The surface we are looking at is mostly helical and mostly greasy: alanines, valines and leucines around one prominent tryptophan, with a few charged and polar side chains at the edges. It belongs to a bacterial DUF732 domain-containing protein, and the binder covering it is a nanobody, a single antibody domain that reaches its target with three loops, CDR1, CDR2 and CDR3. Everything here is computed: both the complexes and the verdicts on binding come from modelling, and nothing has been measured at the bench.

The target: MAFLSLGFAAGDAAAQQRVTVRLQPVVYQGTNSSVISLVQSTNQLLAQCHNTGTMNVRGAQQIVRSAERLAQTLIARGLEDQDMPAVRDSVQYLWLAQYNCP

The starting nanobody: QVQLVESGGGVVQTGDSLMLSCTVSGHIGFFLVFGWFRQTPRKQREFVAAILSTGSGAIYGNSVKGRFTVSRDNAKNMVYLRMNSLKPEDTAVYFCAVGRLDIGGVGDSSGYDYWGQGTQVTVSS

A model of the two together, with the target as the first chain:
Amino acid sequence: MAFLSLGFAAGDAAAQQRVTVRLQPVVYQGTNSSVISLVQSTNQLLAQCHNTGTMNVRGAQQIVRSAERLAQTLIARGLEDQDMPAVRDSVQYLWLAQYNCP
Amino acid sequence: QVQLVESGGGVVQTGDSLMLSCTVSGHIGFFLVFGWFRQTPRKQREFVAAILSTGSGAIYGNSVKGRFTVSRDNAKNMVYLRMNSLKPEDTAVYFCAVGRLDIGGVGDSSGYDYWGQGTQVTVSS
């Protein structure tokens, strides 16, 4: 499934406050199973948002809470440089998706 | 305990720019939302802008987008609101606020747990 970074800004006068909204899936190439699971769940919601214009807001909030716990664990284990970017991207992409997917 | 202190307000002319600062101290969570709201005597508090604690992910109210920029300095615990092309209707008391991230609730003032005392911005014709 391809995300198009340009498509949503062109056709809907009410849809976008900023062109910087990311429509691409979160990328994670590491091996931490909790991070993999978080990214997979996040990308399912981002794909729902892209394909349908809606998103499970309760599910997104649950992912954010899980990301918060995982971030604390990564910091405690000294792994924040390796895995934290994907955790932060997951939260940020869901945060920005709320514009497009009420 | 969290404290927020706004600064940078003042009297300016139509078309001017102004930057507000918010100093944040204390700690309430890992993923936070920092918001700017404004209040005039006749209206309820209006959402202006918000930014995620990661320093990215800015969201703007419709009346200010394209003119205002919210940003965060992660190292200094500062949140900024740069206001360009100011108009008389931007005259208000501006408040900085912080809350835990709540997807879908960014523009709702009830989602923010701590508030500053406000700084006055007055834009003359």

Residues are numbered sequentially along each chain, not by an antibody scheme.

In the starting model, CDR1 lays F31 over the target's A67, A71, V87 and V91, while F30 reaches A71, I75 and M84. CDR2 leans on the target's W95 through A50, L52 and I59. CDR3 brings L101 and I103 to V64 and W95, and R100 pairs with E68. This is our first working design.

The first mutant is L52F/I59N, both in CDR2. L52 rests on the target's Q92 and W95; I59 sits against W95 and Y99. Predicted affinity decreases sharply, and the working design stays. The model settles on no reliable placement for this mutant, so there are no new contacts to read. One likely factor is N59, which puts a polar amide where a greasy side chain met two aromatic rings.

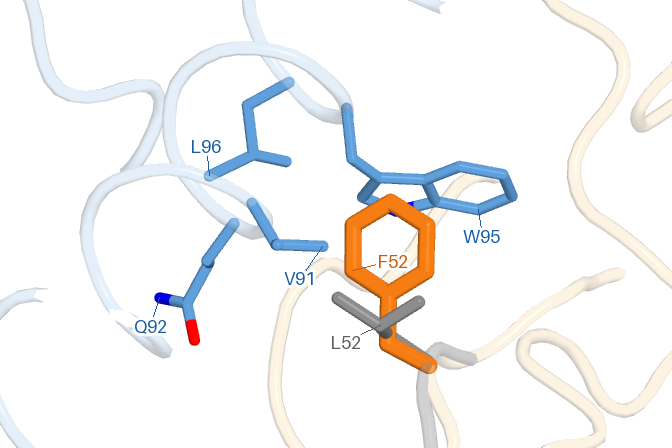
L52F, with the variant laid onto the earlier design's pose, near target residues V91, Q92, W95 and L96; old side chain gray, new one orange, target blue. Dashes in these pictures mark polar contacts in a single prediction; only those that persist from model to model count as bonds in the text.

Next comes F31R/I103V. F31, in CDR1, covers A67, E68, A71, V87, R88 and V91. I103, in CDR3, touches A60, V64 and W95, and its backbone hydrogen-bonds to Q61. The outcome is a large drop in predicted affinity, so neither mutation is kept. Again the model offers no trustworthy pose. A plausible reason is that R31 brings a positive charge into a largely apolar patch.

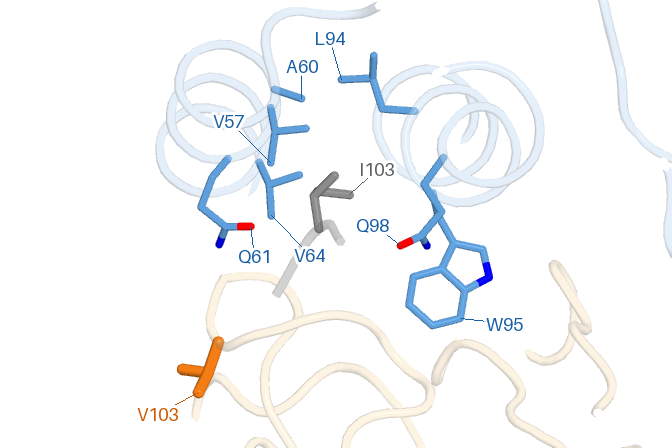
I103V, with the variant laid onto the earlier design's pose, near target residues A60, Q61, V64 and W95.

The third mutant carries F31Y/S56L/I59Y/D102T. F31 and I59 have the contacts just described. S56 in CDR2 only grazes the target's Q92, and D102 in CDR3 only grazes Q61. Predicted affinity again decreases by a wide margin, and the working design is unchanged. With no dependable pose and several mutations at once, the cause can't be assigned; the hydroxyl that Y31 adds in greasy surroundings is one candidate.

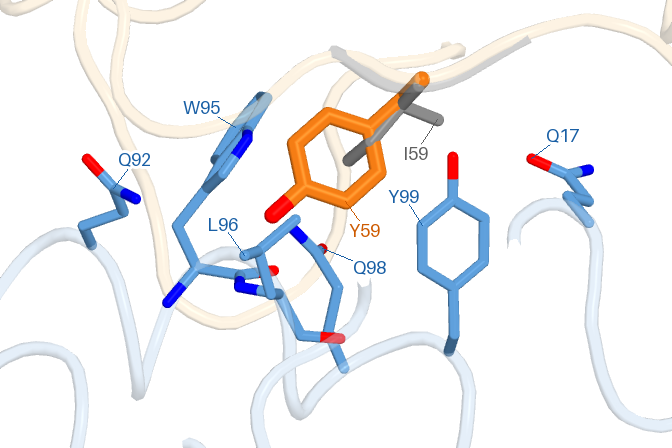
I59Y, with the variant laid onto the earlier design's pose, near target residues W95, L96, Q98 and Y99.

Now F31L/D102G. The phenylalanine still spans A67 to V91 on the target, and D102 still sits at the edge of Q61. Here too, predicted affinity falls far below that of the working design, which carries on as it was. The modelled placement is too uncertain to interpret. Leucine is greasy but lacks the flat aromatic ring, which may matter here, though D102G could contribute as well.

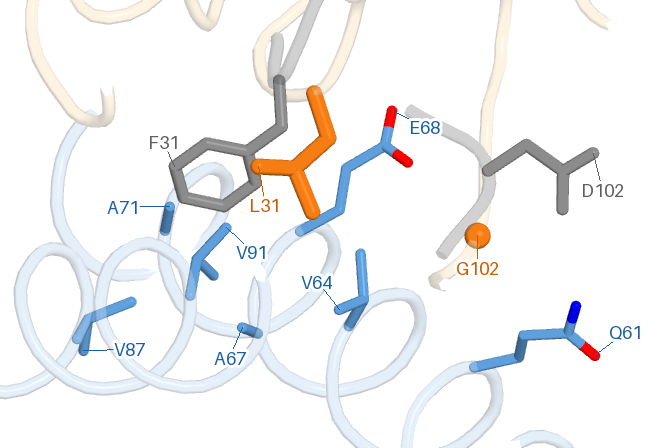
F31L and D102G, near target residues Q61, V64, A67, E68, A71, V87 and V91.

The next mutant is G57D/I103F. G57, in CDR2, makes a backbone hydrogen bond to the target's W95. I103 has its contacts with A60, V64 and W95, plus the backbone bond to Q61. Predicted affinity increases, and this mutant becomes the working design. The binder shifts slightly in the model. F103 now reaches M55, A60, Q61, V64, L94 and Q98, and D57 lies against L96. The backbone of D102 takes up a hydrogen bond to Q61. The larger aromatic side chain probably fills this greasy area better than isoleucine, but the two mutations arrive together, so the credit stays shared.

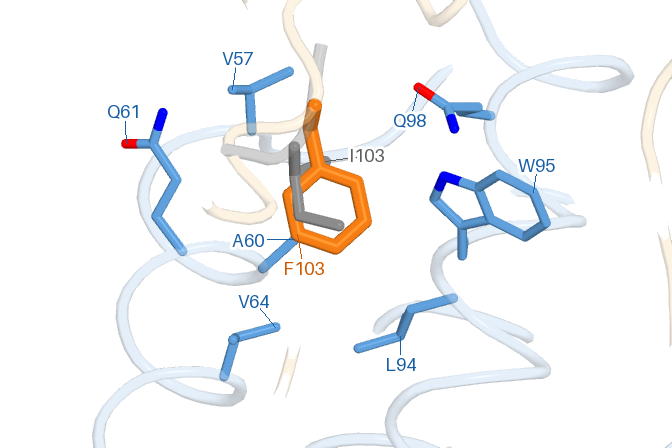
I103F, near target residues A60, Q61, V64, L94, W95 and Q98.

From this new background we take F31G/I51Y/D57E/G107K. F31 now contacts V64, A67, E68 and V91. I51 brushes W95, D57 touches L96, and G107 in CDR3 has no lasting contact with the target. Predicted affinity decreases heavily, and all four mutations are dropped. No reliable pose emerges. Glycine at 31 removes the whole side chain from a greasy patch, a likely part of the loss, though not one this mutant isolates.

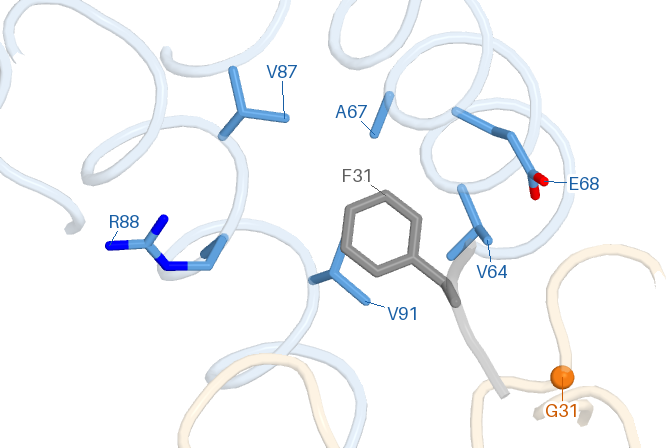
F31G, with the variant laid onto the earlier design's pose, near target residues V64, A67, E68, V87, R88 and V91.

F30W/F31L changes two neighbours in CDR1. F30 sits against E68, A71, I75 and M84, and its backbone hydrogen-bonds to E68; F31 has the contacts we just listed. Predicted affinity is much lower, and the working design holds. This time the model does give a pose. W30 keeps E68 and A71 but loses I75, M84 and the backbone bond, while L31 is left with E68 and V91. Tryptophan may simply be too bulky to settle where phenylalanine did, although L31 is an equally open suspect.

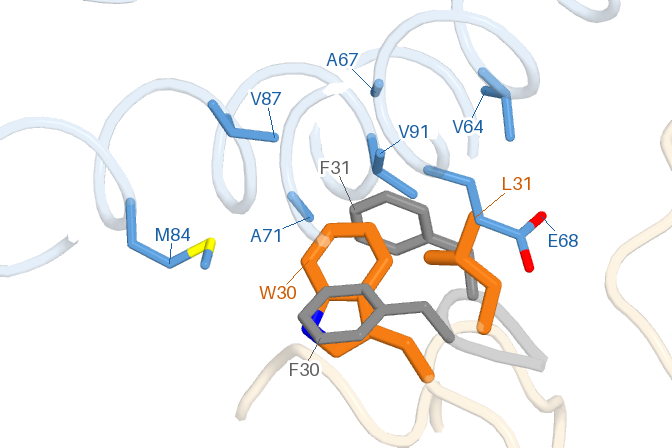
F30W and F31L, near target residues V64, A67, E68, A71, M84, V87 and V91.

The same tryptophan returns in F30W/L52D. F30's contacts are as before, and L52 now touches V91, Q92 and W95. The result is another steep decrease in predicted affinity, with nothing carried forward. W30 retains its backbone bond to E68 and its contacts with A71 and I75, losing M84. D52 holds on to W95 alone. A negative charge is a poor substitute for leucine beside valine and tryptophan, which probably weighs on this mutant.

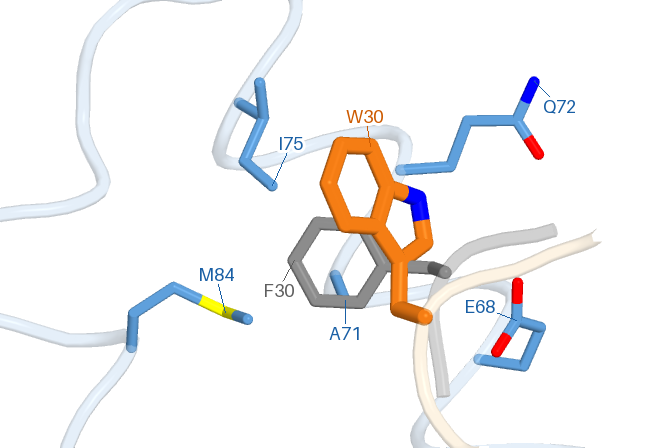
F30W, near target residues E68, A71, Q72, I75 and M84.

L52P/G55A/I59L/L101Q touches CDR2 and CDR3. L52 has the contacts just named, and G55 only skims Q92. I59 meets W95, L96 and Y99, and L101 lies on V64 and W95. Predicted affinity drops sharply, and the working design remains. P52 keeps only W95, A55 gains a firmer contact with Q92, and L59 loses L96. Q101 now merely skims V64, V91 and W95. The polar glutamine seems ill matched to that greasy spot, but the other mutations may share the blame.

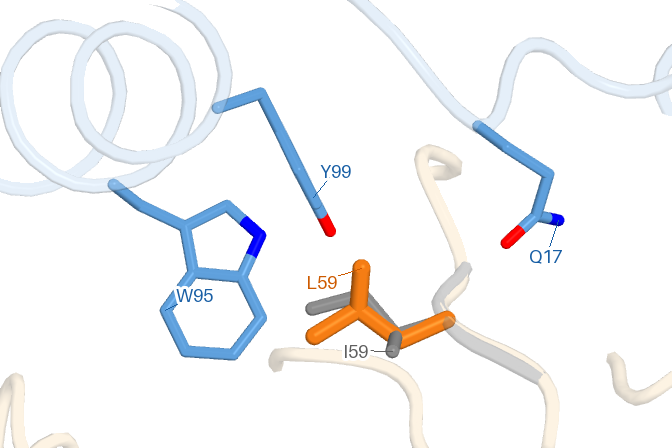
I59L, with the old binder laid onto the new pose, near target residues Q17, W95 and Y99.

F31R appears again, now with G105T. F31 covers V64, A67, E68 and V91; G105, in CDR3, lightly touches Q98. Predicted affinity is far lower than for the working design, which stays. R31 has no steady contact with the target at all. F30 slides towards V87, R88 and V91, giving up its backbone bond to E68, and V33 loses W95. The charged side chain apparently finds no place in the greasy patch, and the rest of CDR1 rearranges.

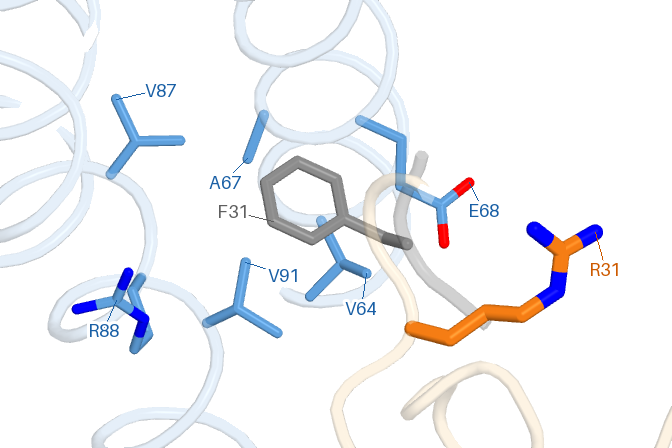
F31R, near target residues V64, A67, E68, V87, R88 and V91.

The mutant G29T/S56P/G104S/G107E spreads across all three loops. G29 just brushes the target's E68, while S56, G104 and G107 have no steady contact. Predicted affinity increases, and all four mutations enter the working design. T29 now rests against E68, and P56 comes within light reach of Q92; S104 and E107 still touch nothing steadily. The side chain at 29 offers more surface than glycine, a possible source of the gain, but nothing here separates the four.

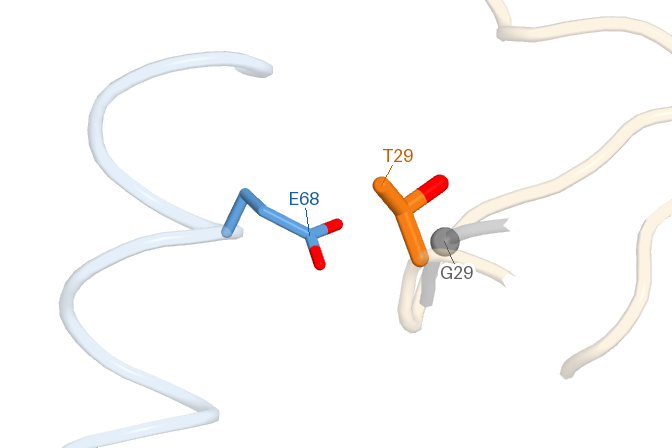
G29T, near target residue E68.

F31V/I59L follows. In the working design F31 contacts A67, E68, V87, R88 and V91, with a backbone hydrogen bond to E68. I59 sits on W95 and Y99. Predicted affinity decreases greatly, and neither mutation is kept. V31 reaches only V91, and its backbone bond to E68 is gone. F30 also loses its backbone bond to E68, and V33 loses W95, while L59 keeps both its partners. Valine is probably too small to cover the patch phenylalanine spans.

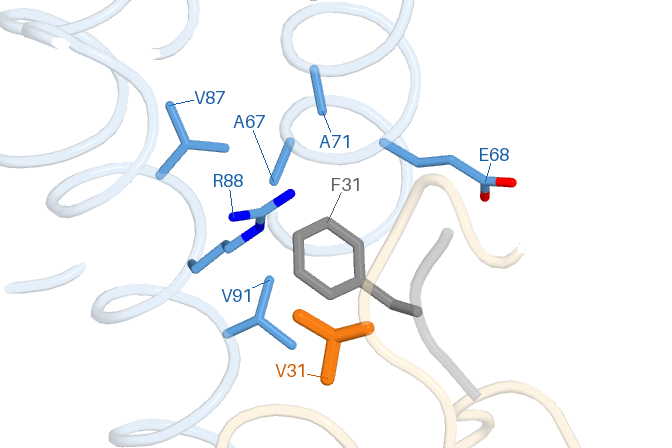
F31V, near target residues A67, E68, A71, V87, R88 and V91.

T29A/L52E comes next. T29 leans on E68, and L52 on V91, Q92 and W95. Predicted affinity falls a long way, and the working design is retained. The model finds no reliable arrangement. As with aspartate at this position, a negative charge among greasy neighbours is a reasonable suspect, though T29A is not cleared.

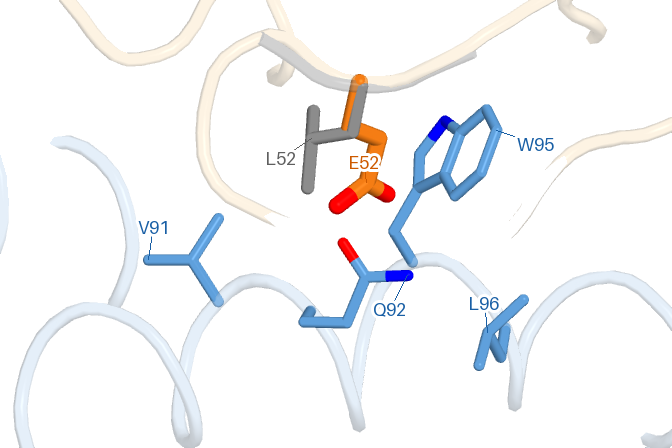
L52E, with the variant laid onto the earlier design's pose, near target residues V91, Q92, W95 and L96.

L52F/F103L pairs CDR2 with CDR3. L52 has the same three partners, and F103 contacts A60, Q61, V64, L94 and Q98. Once more predicted affinity decreases strongly, and both mutations are left behind. There is no dependable pose to inspect. Leucine at 103 gives up the aromatic ring and some bulk, which may hurt, but F52 could be responsible too.

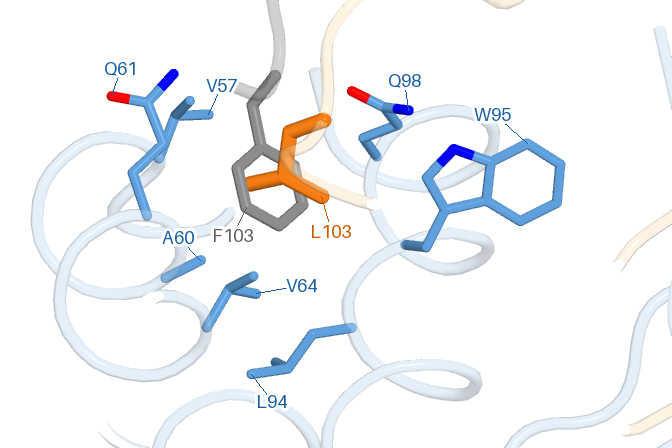
F103L, near target residues A60, Q61, V64, L94, W95 and Q98.

In L32A/L101V, both side chains shrink. L32, in CDR1, has no steady contact with the target; L101 rests on V64 and W95. Predicted affinity increases, and the mutant becomes the working design. A32 still makes no steady contact, V101 keeps V64 but gives up W95, and P56 settles more firmly on Q92. These contacts don't really explain the gain, and the two mutations can't be told apart.

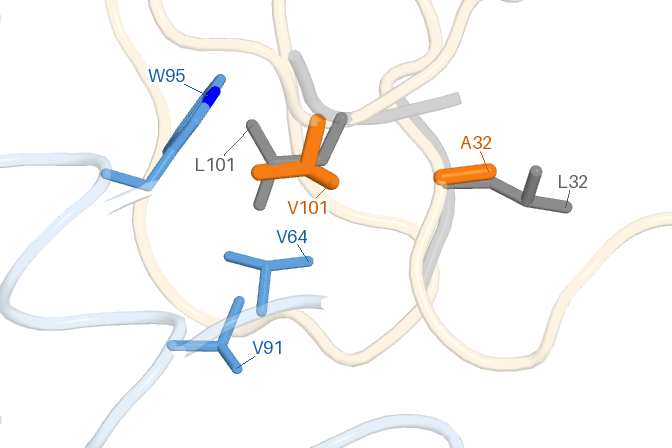
L101V and L32A, near target residues V64, V91 and W95.

F30W/L52I/P56R/A58L goes into that background. F30 has its backbone bond to E68 and its contacts with A71, I75 and M84. L52 touches V91, Q92 and W95, P56 touches Q92, and A58 only brushes W95. Predicted affinity decreases markedly, and the working design stands. W30 keeps all of F30's contacts. I52 retains only W95, and L58 has no steady contact. R56 forms a salt bridge with the target's D89 but also lies near R88, a like charge. That repulsion may offset the salt bridge, yet the contacts don't settle what causes the loss.

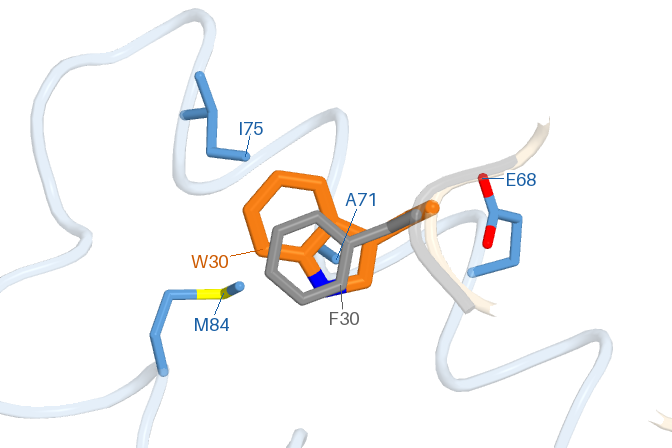
F30W, with the old binder laid onto the new pose, near target residues E68, A71, I75 and M84.

That was the last mutant, so the best design overall is the L32A/L101V mutant with everything it inherited. Against the starting nanobody it carries G29T, L32A, S56P, G57D, L101V, I103F, G104S and G107E, and its predicted affinity is much higher.

The final nanobody: QVQLVESGGGVVQTGDSLMLSCTVSGHITFFAVFGWFRQTPRKQREFVAAILSTGPDAIYGNSVKGRFTVSRDNAKNMVYLRMNSLKPEDTAVYFCAVGRVDFSGVEDSSGYDYWGQGTQVTVSS

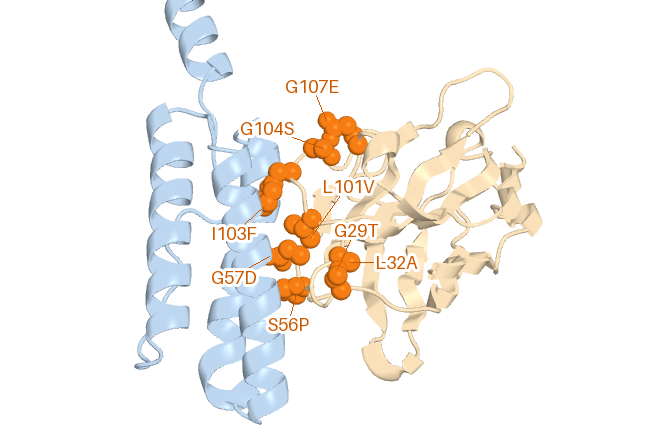
The whole final complex, target pale blue and binder pale orange, with the side chains that differ from the start as orange spheres.

So what does this target want from a binder, as far as the predictions go? They favor a greasy, well-shaped face. At 31 they favor phenylalanine over the target's A67, V87 and V91: arginine, tyrosine, leucine, glycine and valine all sit in losing mutants. At 30 they favor phenylalanine near A71, I75 and M84, since every mutant with tryptophan loses, even when its contacts survive.

Against W95, they favor leucine at 52 and isoleucine at 59. Acidic residues, proline, phenylalanine and isoleucine all accompany losses at 52, as do asparagine, tyrosine and leucine at 59. At 103, a large aromatic beside V64 and L94 looks best, with valine and leucine both in losing mutants. At 101, small and greasy is accepted, while glutamine sits in a loser.

The edges are more permissive. Threonine at 29, by E68, and proline at 56, by Q92, both belong to improved designs, as does aspartate at 57, near L96. What to avoid, then, is charge or lost bulk in the greasy center. Keep the doubt, though: every mutant here combines mutations, so these are patterns across mutants, not isolated effects.